# Mutating a minibinder against an S1 motif domain-containing protein

The target is an S1 motif domain-containing protein from a marine sediment metagenome.

Target sequence: MNKIIWTEKELEEVMKDTMVREFPPLGHVTAATRSETEATEISLVKGTITNVIVYLPPGVRDLVWVSVSLNDSSLLRAVGGDNQYHSVLAADNIKNGDIVKVLVKNYDAEFSHTVGVRVDVKESA

Starting binder: SNKDMYKEMKEKLKEAFKKNKVEVKIKKIDEEEVIFEIRNLAGVTFKEFSEVLMKIVLEVGKKYGVKGLNPLLYIKEEDGEKFLIVEIEN

Co-folded model of the target and the binder:
Amino acid sequence: MNKIIWTEKELEEVMKDTMVREFPPLGHVTAATRSETEATEISLVKGTITNVIVYLPPGVRDLVWVSVSLNDSSLLRAVGGDNQYHSVLAADNIKNGDIVKVLVKNYDAEFSHTVGVRVDVKESA
Amino acid sequence: SNKDMYKEMKEKLKEAFKKNKVEVKIKKIDEEEVIFEIRNLAGVTFKEFSEVLMKIVLEVGKKYGVKGLNPLLYIKEEDGEKFLIVEIEN
């Protein structure tokens, strides 16, 4: 009756069908214990950002918070979770030289944590 | 008002997925944000849903003079049932 078609696994698989420009090394970001880690990527493309996806793996226990910005303008305000995907839909333009920043704050005193971050861009000329 | 904008988004979303008998419930609404709880999207891909949702958000936002709305989507589970949460903040 109330079928849910979008589990975390299904979301991951559906997104394989999009044109994706992941920002290496931003695909995975590791934040040390009690740290604030910033990862940056400079865009080599022009287009429209359509989606920003963050994966918070099992075991982070809401101690890890992720935000994403474009040229210091927020695309995704800080989100947390445990074994959780967050997707924010966007229509922001991006051009060559624009800076995507990922901020990962890890409040865990005992373990470093690695999160997944993906920014989808529909390229234009 | 922003509340009217969010209510119009709800109605357009229900109409867009009427054949699916989509259920769109408002969990929170005020002048700053809305939280939708959405069920019955069988056969609707994430890509299809997100494109329709964003089109509605941009179209209704423009009608109310609001720009820069970026809906946040995630799956939530209660009592063994999974559903979609959509949060929109102005």

All structures and effects described here come from computational prediction of the binding interface, not from measurement.

## A42→K + V44→I + F83→L + L84→V

The binder's A42 and V44 sit in a loop, F83 and L84 in strand 4, and none keeps steady contact with the target. With these mutations, predicted affinity drops steeply. K42 and I44 graze target K3 and I5, and V84 meets W6, which does not explain the loss. Shrinking two hydrophobic strand residues may disturb the binder's own core.

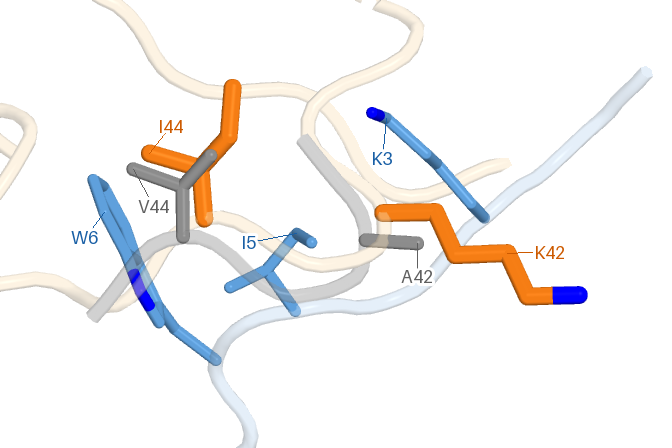
A42→K + V44→I near target K3, I5 and W6, with old side chains gray, new ones orange and target residues blue. Dashes in these pictures mark polar contacts in a single prediction; only those that persist from model to model count as bonds in the text.

## A42→E + L72→T

Binder A42 is free of the target, while L72, on strand 3, rests against target H86 and V88. The pair is predicted to be unfavorable for binding. T72 keeps those partners, E42 brushes target I5, and binder N90 gains a backbone hydrogen bond to target R77. The smaller, more polar threonine may cover its patch less well.

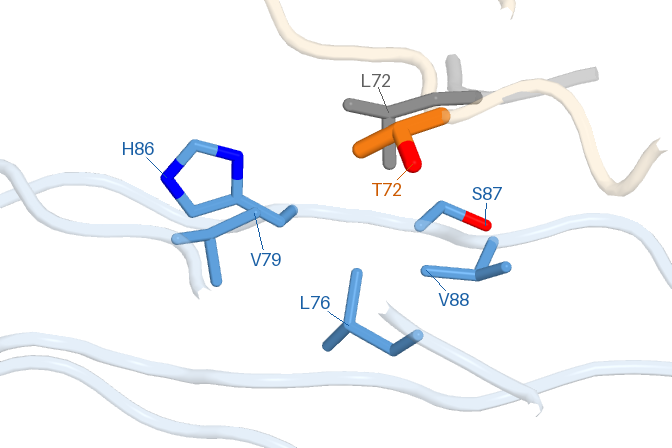
L72→T beside target V79, H86 and V88.

## N40→Y + V44→I + F46→Y + K82→F

Of these binder residues only F46, on helix 2, touches the target, at S87. Modelled binding moves downward from the working design. Yet Y46 hydrogen-bonds to target S87 and reaches W6, L11, V14 and M15, while Y40, I44 and F82 also find the target's N-terminal segment. Binder Y74 loses target Q84, so these gains may come at the main site's expense.

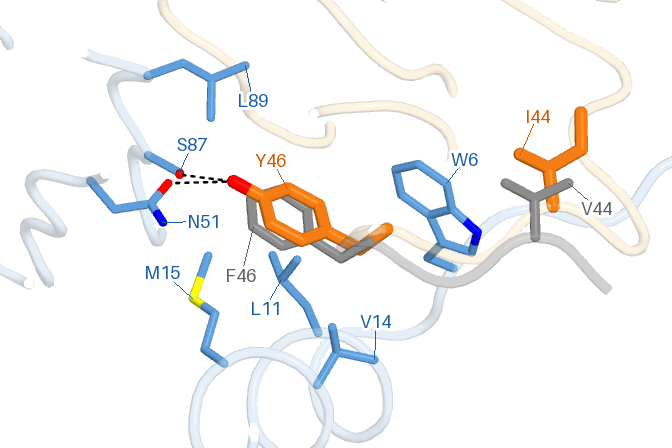
F46→Y + V44→I with target W6, L11, V14, M15 and S87.

## E23→T + L41→W + T45→H + F46→K

Again the only binder residue in contact is F46, against target S87. This variant's predicted hold is looser than the working design's. None of the new side chains settles on the target, and the binder shifts position. Losing the phenyl ring could contribute, but its effect is not isolated.

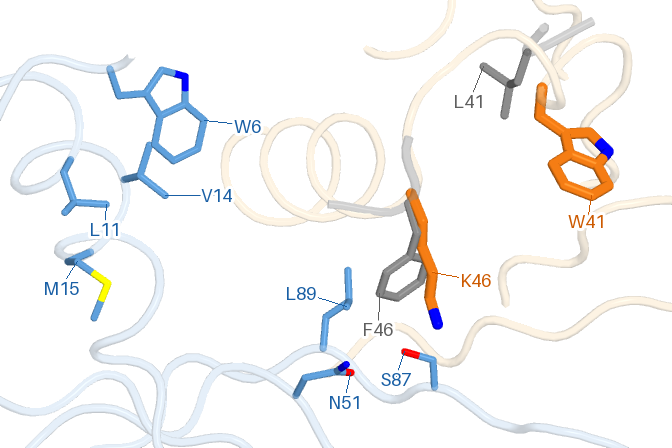
F46→K + L41→W with target W6, L11, V14 and S87.

## L53→I + N70→S

Binder L53, on helix 2, leans on target L89, and N70, in the loop before strand 3, meets target A90. The computed effect on binding is severely detrimental, and the binder can no longer be placed reliably. Isoleucine's branch near the backbone may fit poorly against L89, or serine may be too short to cover A90.

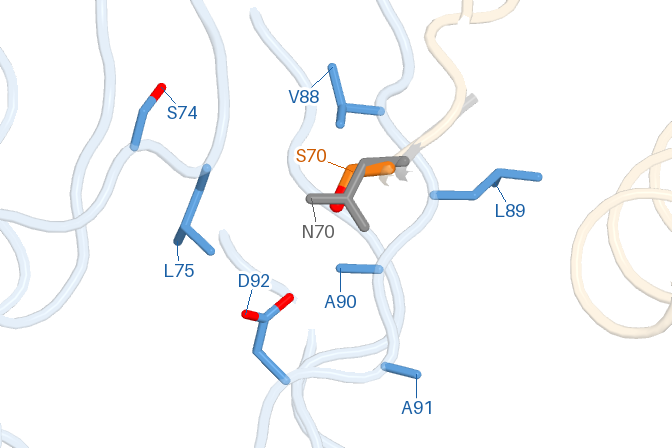
N70→S near target L89, A90 and D92.

## E23→Y + F46→H + F49→W + L72→P

Binder E23 and F49 make no lasting contact, F46 touches target S87, and L72 touches H86 and V88. Predicted affinity plunges, leaving no trustworthy complex. Proline is my first suspect, since it would distort strand 3 right beside binder L73, which pairs with the target's backbone.

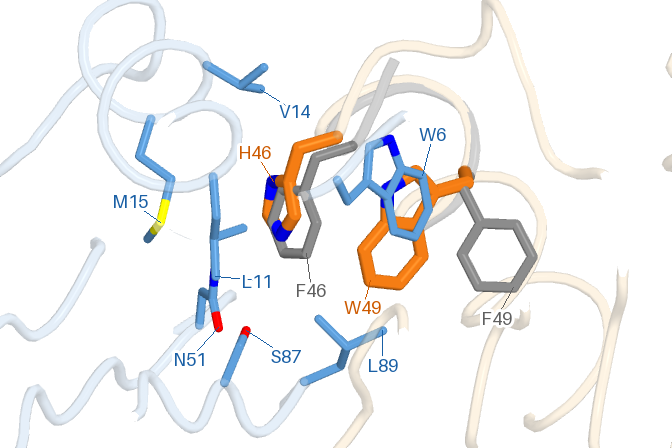
F46→H + F49→W laid onto the earlier design's pose, with target W6, S87 and L89.

## L69→I + N70→H

In the loop before strand 3, binder L69 has no steady partner and N70 touches target A90. The pair is favorable for predicted binding, and this variant becomes the working design.

H70 lies against target L75, A90 and D92 and hydrogen-bonds to D92. I69 just reaches target L89, while binder L72 lets go of V88. Histidine probably supplies the gain, offering both a ring to bury and a donor for the carboxylate, though the two mutations are never separated.

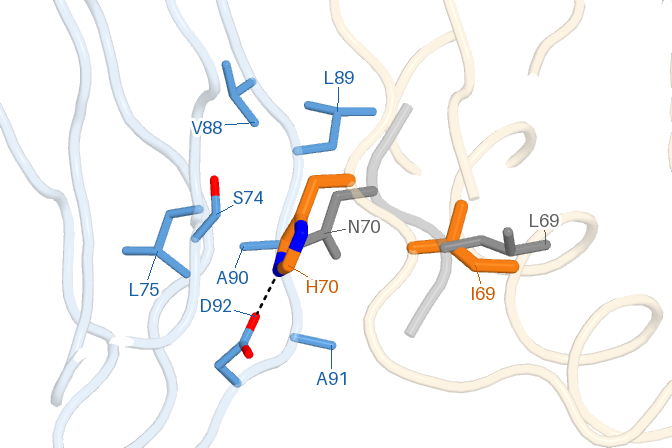
N70→H + L69→I with target L75, L89, A90 and D92.

## K82→Q + L84→E

In the new working design, binder K82 and L84, on strand 4, touch target I4 and W6. Modelled binding falls a long way, and the binder's position becomes uncertain. A carboxylate is a poor substitute for leucine beside tryptophan, and it might also destabilize the binder's fold.

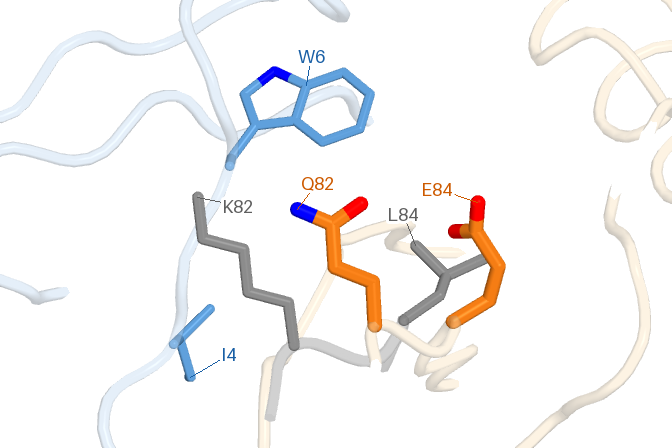
L84→E + K82→Q near target I4 and W6.

## F46→E + N90→L

Binder F46 now touches target W6, L11, V14 and S87, while the terminal N90 has no steady partner. The predicted hold is neither firmer nor looser, so the working design stays. E46 retains only W6, and L90 makes a backbone hydrogen bond to target R77. Either the ring's contacts are worth little or the new bond offsets their loss.

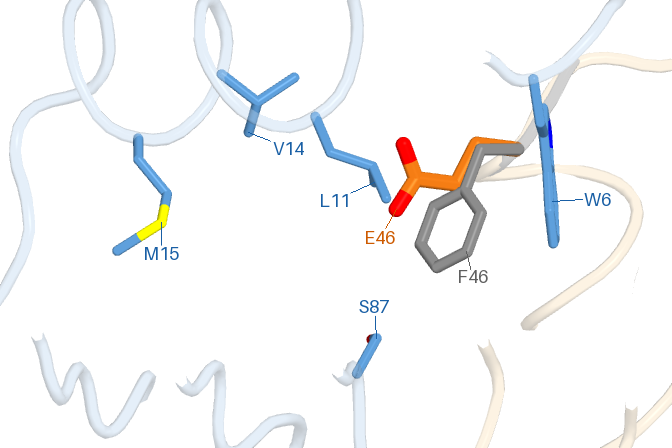
F46→E with target W6, L11, V14 and S87.

## G43→K + L72→A

Binder G43 is a loop residue clear of the target, and L72 now sits against target V79 and H86. The predicted effect on binding is detrimental. K43 finds no partner, and A72 only skims target S87 and V88. As with threonine, a shorter side chain seems to leave this patch underfilled, although replacing a loop glycine may carry its own cost.

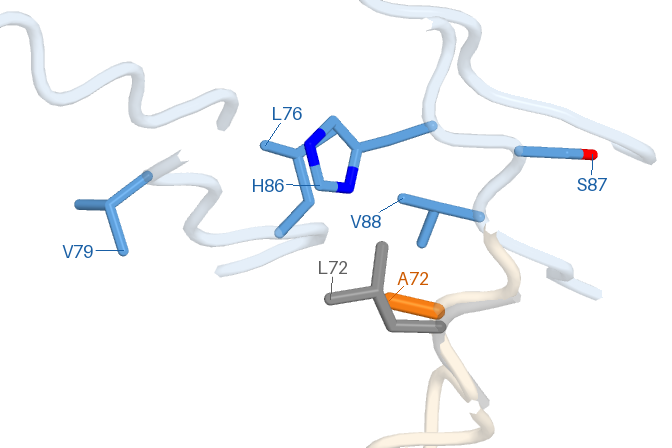
L72→A with target V79, H86, S87 and V88.

## L13→I + E32→N + V44→I + K55→S

Binder L13 (helix 1), E32 (a loop) and K55 (helix 2) have no steady target partners, and V44 makes a backbone hydrogen bond to target W6. Predicted affinity climbs, and all four mutations pass into the working design.

None of the new residues holds a contact, and the W6 bond is gone, so the contacts do not explain the gain. V44→I also appears in two earlier variants that fared worse, so I would not single it out.

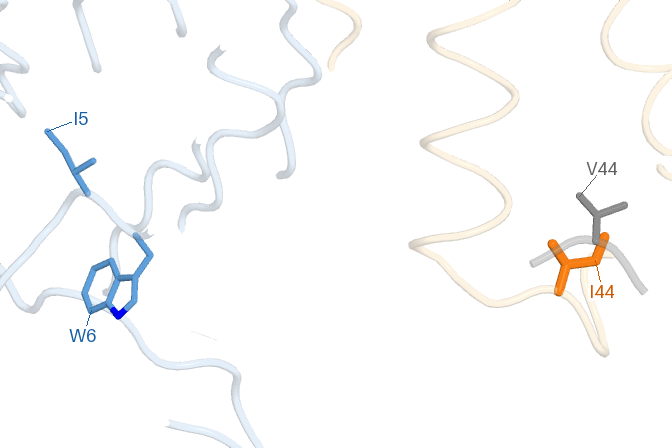
V44→I near target I5 and W6.

## H70→Y + L73→H

Binder H70 now contacts target V88, A90 and D92, still hydrogen-bonding to D92. L73 pairs its backbone with target S87 and lays its side chain on L89. The combination is computed to be strongly unfavorable, with no dependable docking. Tyrosine may be too long to preserve the D92 bond, and histidine at 73 brings polar atoms to a hydrophobic contact.

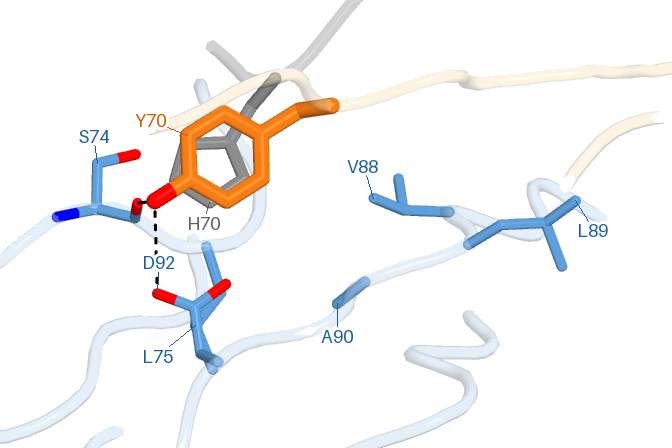
H70→Y near target V88, A90 and D92.

## S50→L + P71→V

Binder S50, on helix 2, and P71, just before strand 3, both touch target L89, and P71 also hydrogen-bonds to it, backbone to backbone. Predicted binding moves sharply downward, and no clear arrangement emerges. Leucine may crowd L89, while valine gives up the rigidity that probably positions proline's carbonyl for that bond.

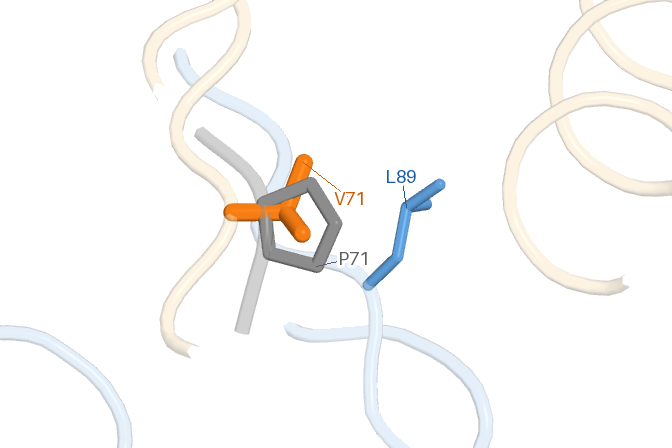
P71→V laid onto the earlier design's pose, beside target L89.

## S50→N + L53→E + L72→A + I75→Y

Binder S50 and L53 touch target L89, L72 touches V79 and H86, and I75 makes a backbone hydrogen bond to Q84. The modelled hold is far looser than the working design's, with the placement unresolved. L72→A has already accompanied a loss, and burying glutamate against target L89 would probably add a heavy penalty.

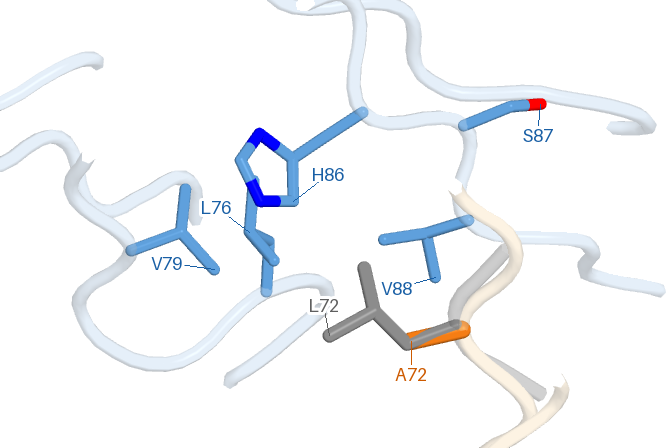
L72→A laid onto the earlier design's pose, with target V79 and H86.

## S50→F + H70→F + P71→Q + E89→Q

Binder S50 and P71 contact target L89, H70 bonds to D92, and the binder's E89, on strand 4, forms a salt bridge with target R77. The predicted effect is highly detrimental, and no reliable complex forms. Phenylalanine at 70 cannot donate to D92, glutamine at 89 lacks the charge for R77, and the surroundings of target L89 change too, so the blame cannot be apportioned.

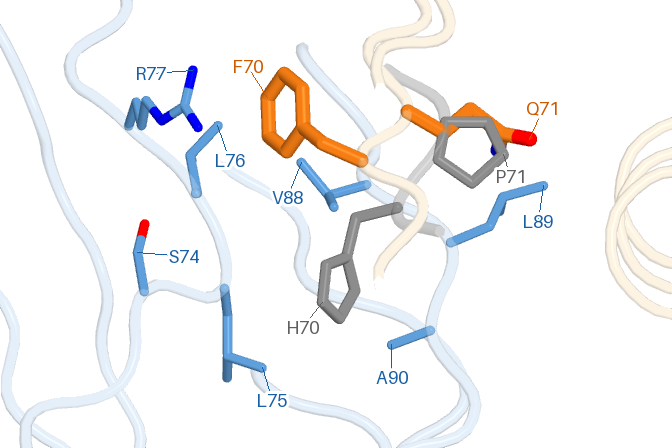
H70→F + P71→Q laid onto the earlier design's pose, with target V88, L89 and A90.

## F46→W + L53→A + P71→A + E89→D

Binder F46 now touches only target S87, L53 and P71 meet L89, and E89 pairs with R77. Computed affinity falls steeply, and the binding geometry is left in doubt. The alanines probably strip cover from target L89, and aspartate, though still negative, may fall short of R77.

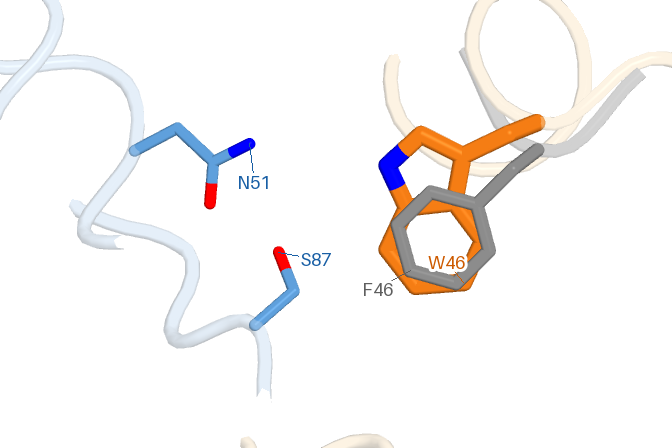
F46→W laid onto the earlier design's pose, near target N51 and S87.

## M54→Y + Y74→T

Binder M54, on helix 2, covers target L89 and A90, and Y74, on strand 3, lies against Q84 and H86. The pair is unfavorable for predicted binding. Both keep their partners, and Y54 adds a hydrogen bond to the backbone of target A91, T74 one to H86. But the binder shifts and its L58 loses A91, suggesting that the new bonds do not repay a poorer overall fit.

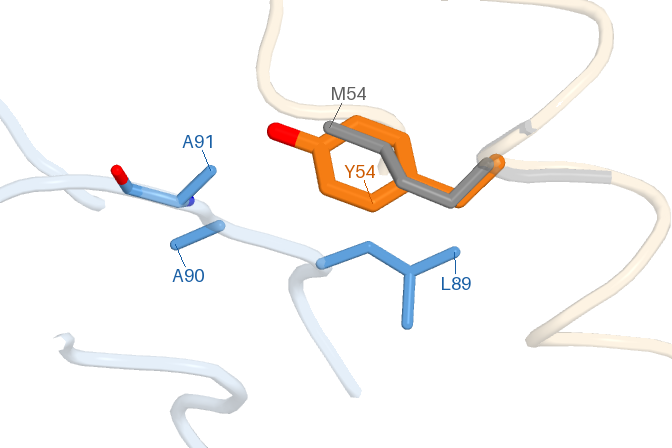
M54→Y with the old binder laid onto the new pose, beside target L89, A90 and A91.

## S50→D + M54→L

Binder S50 touches target L89, and M54, a helical turn along, touches L89 and A90. Modelled binding moves far below the working design's, without a credible placement. Aspartate puts charge against a hydrophobic side chain, and branched leucine may not follow the surface as flexible methionine does.

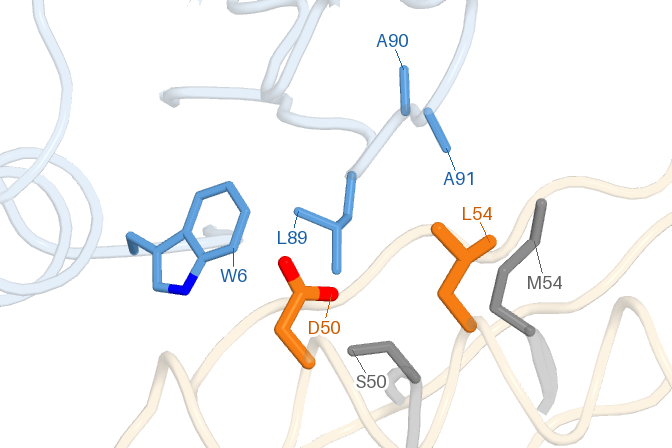
M54→L + S50→D near target L89, A90 and A91.

## The overall best design

The best design carries L13→I + E32→N + V44→I + K55→S + L69→I + N70→H. It is predicted to bind far better than the starting binder, with a confidently modelled interface.

Final binder: SNKDMYKEMKEKIKEAFKKNKVEVKIKKIDENEVIFEIRNLAGITFKEFSEVLMSIVLEVGKKYGVKGIHPLLYIKEEDGEKFLIVEIEN

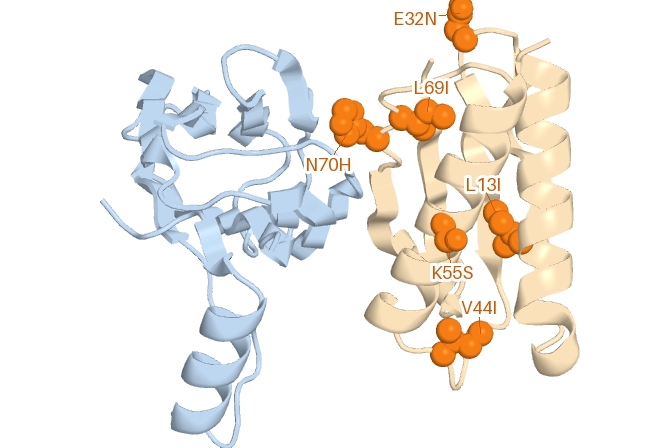
The final complex, with the target pale blue, the binder pale orange and side chains that differ from the start as orange spheres.

## What this target wants

The predictions favor a binder that runs along the target's Q84–L89 strand, with backbone hydrogen bonds from binder P71, L73 and I75 to target L89, S87 and Q84. Target L89 is the hydrophobic center, enclosed by binder S50, L53, M54, P71 and L73. They favor keeping 50 small, 71 a proline and the others hydrophobic in their present shapes. Every variant altering this group does worse, though always with several mutations at once.

Around that center, the models prefer histidine at binder 70 for target D92, leucine at 72 for V79 and H86, and glutamate at 89 for R77. Binder L58 and Y74 cover target A91 and Q84/H86. Position 46 is less clear, since glutamate is tolerated in one pairing.

The changes to avoid, on these predictions, are charge or extra bulk against target L89, a shorter residue or proline at binder 72, and smaller or charged replacements for binder L84. Extra contacts with the target's N-terminal segment bring no consistent benefit, and a new hydrogen bond seems to help only when the surrounding fit survives.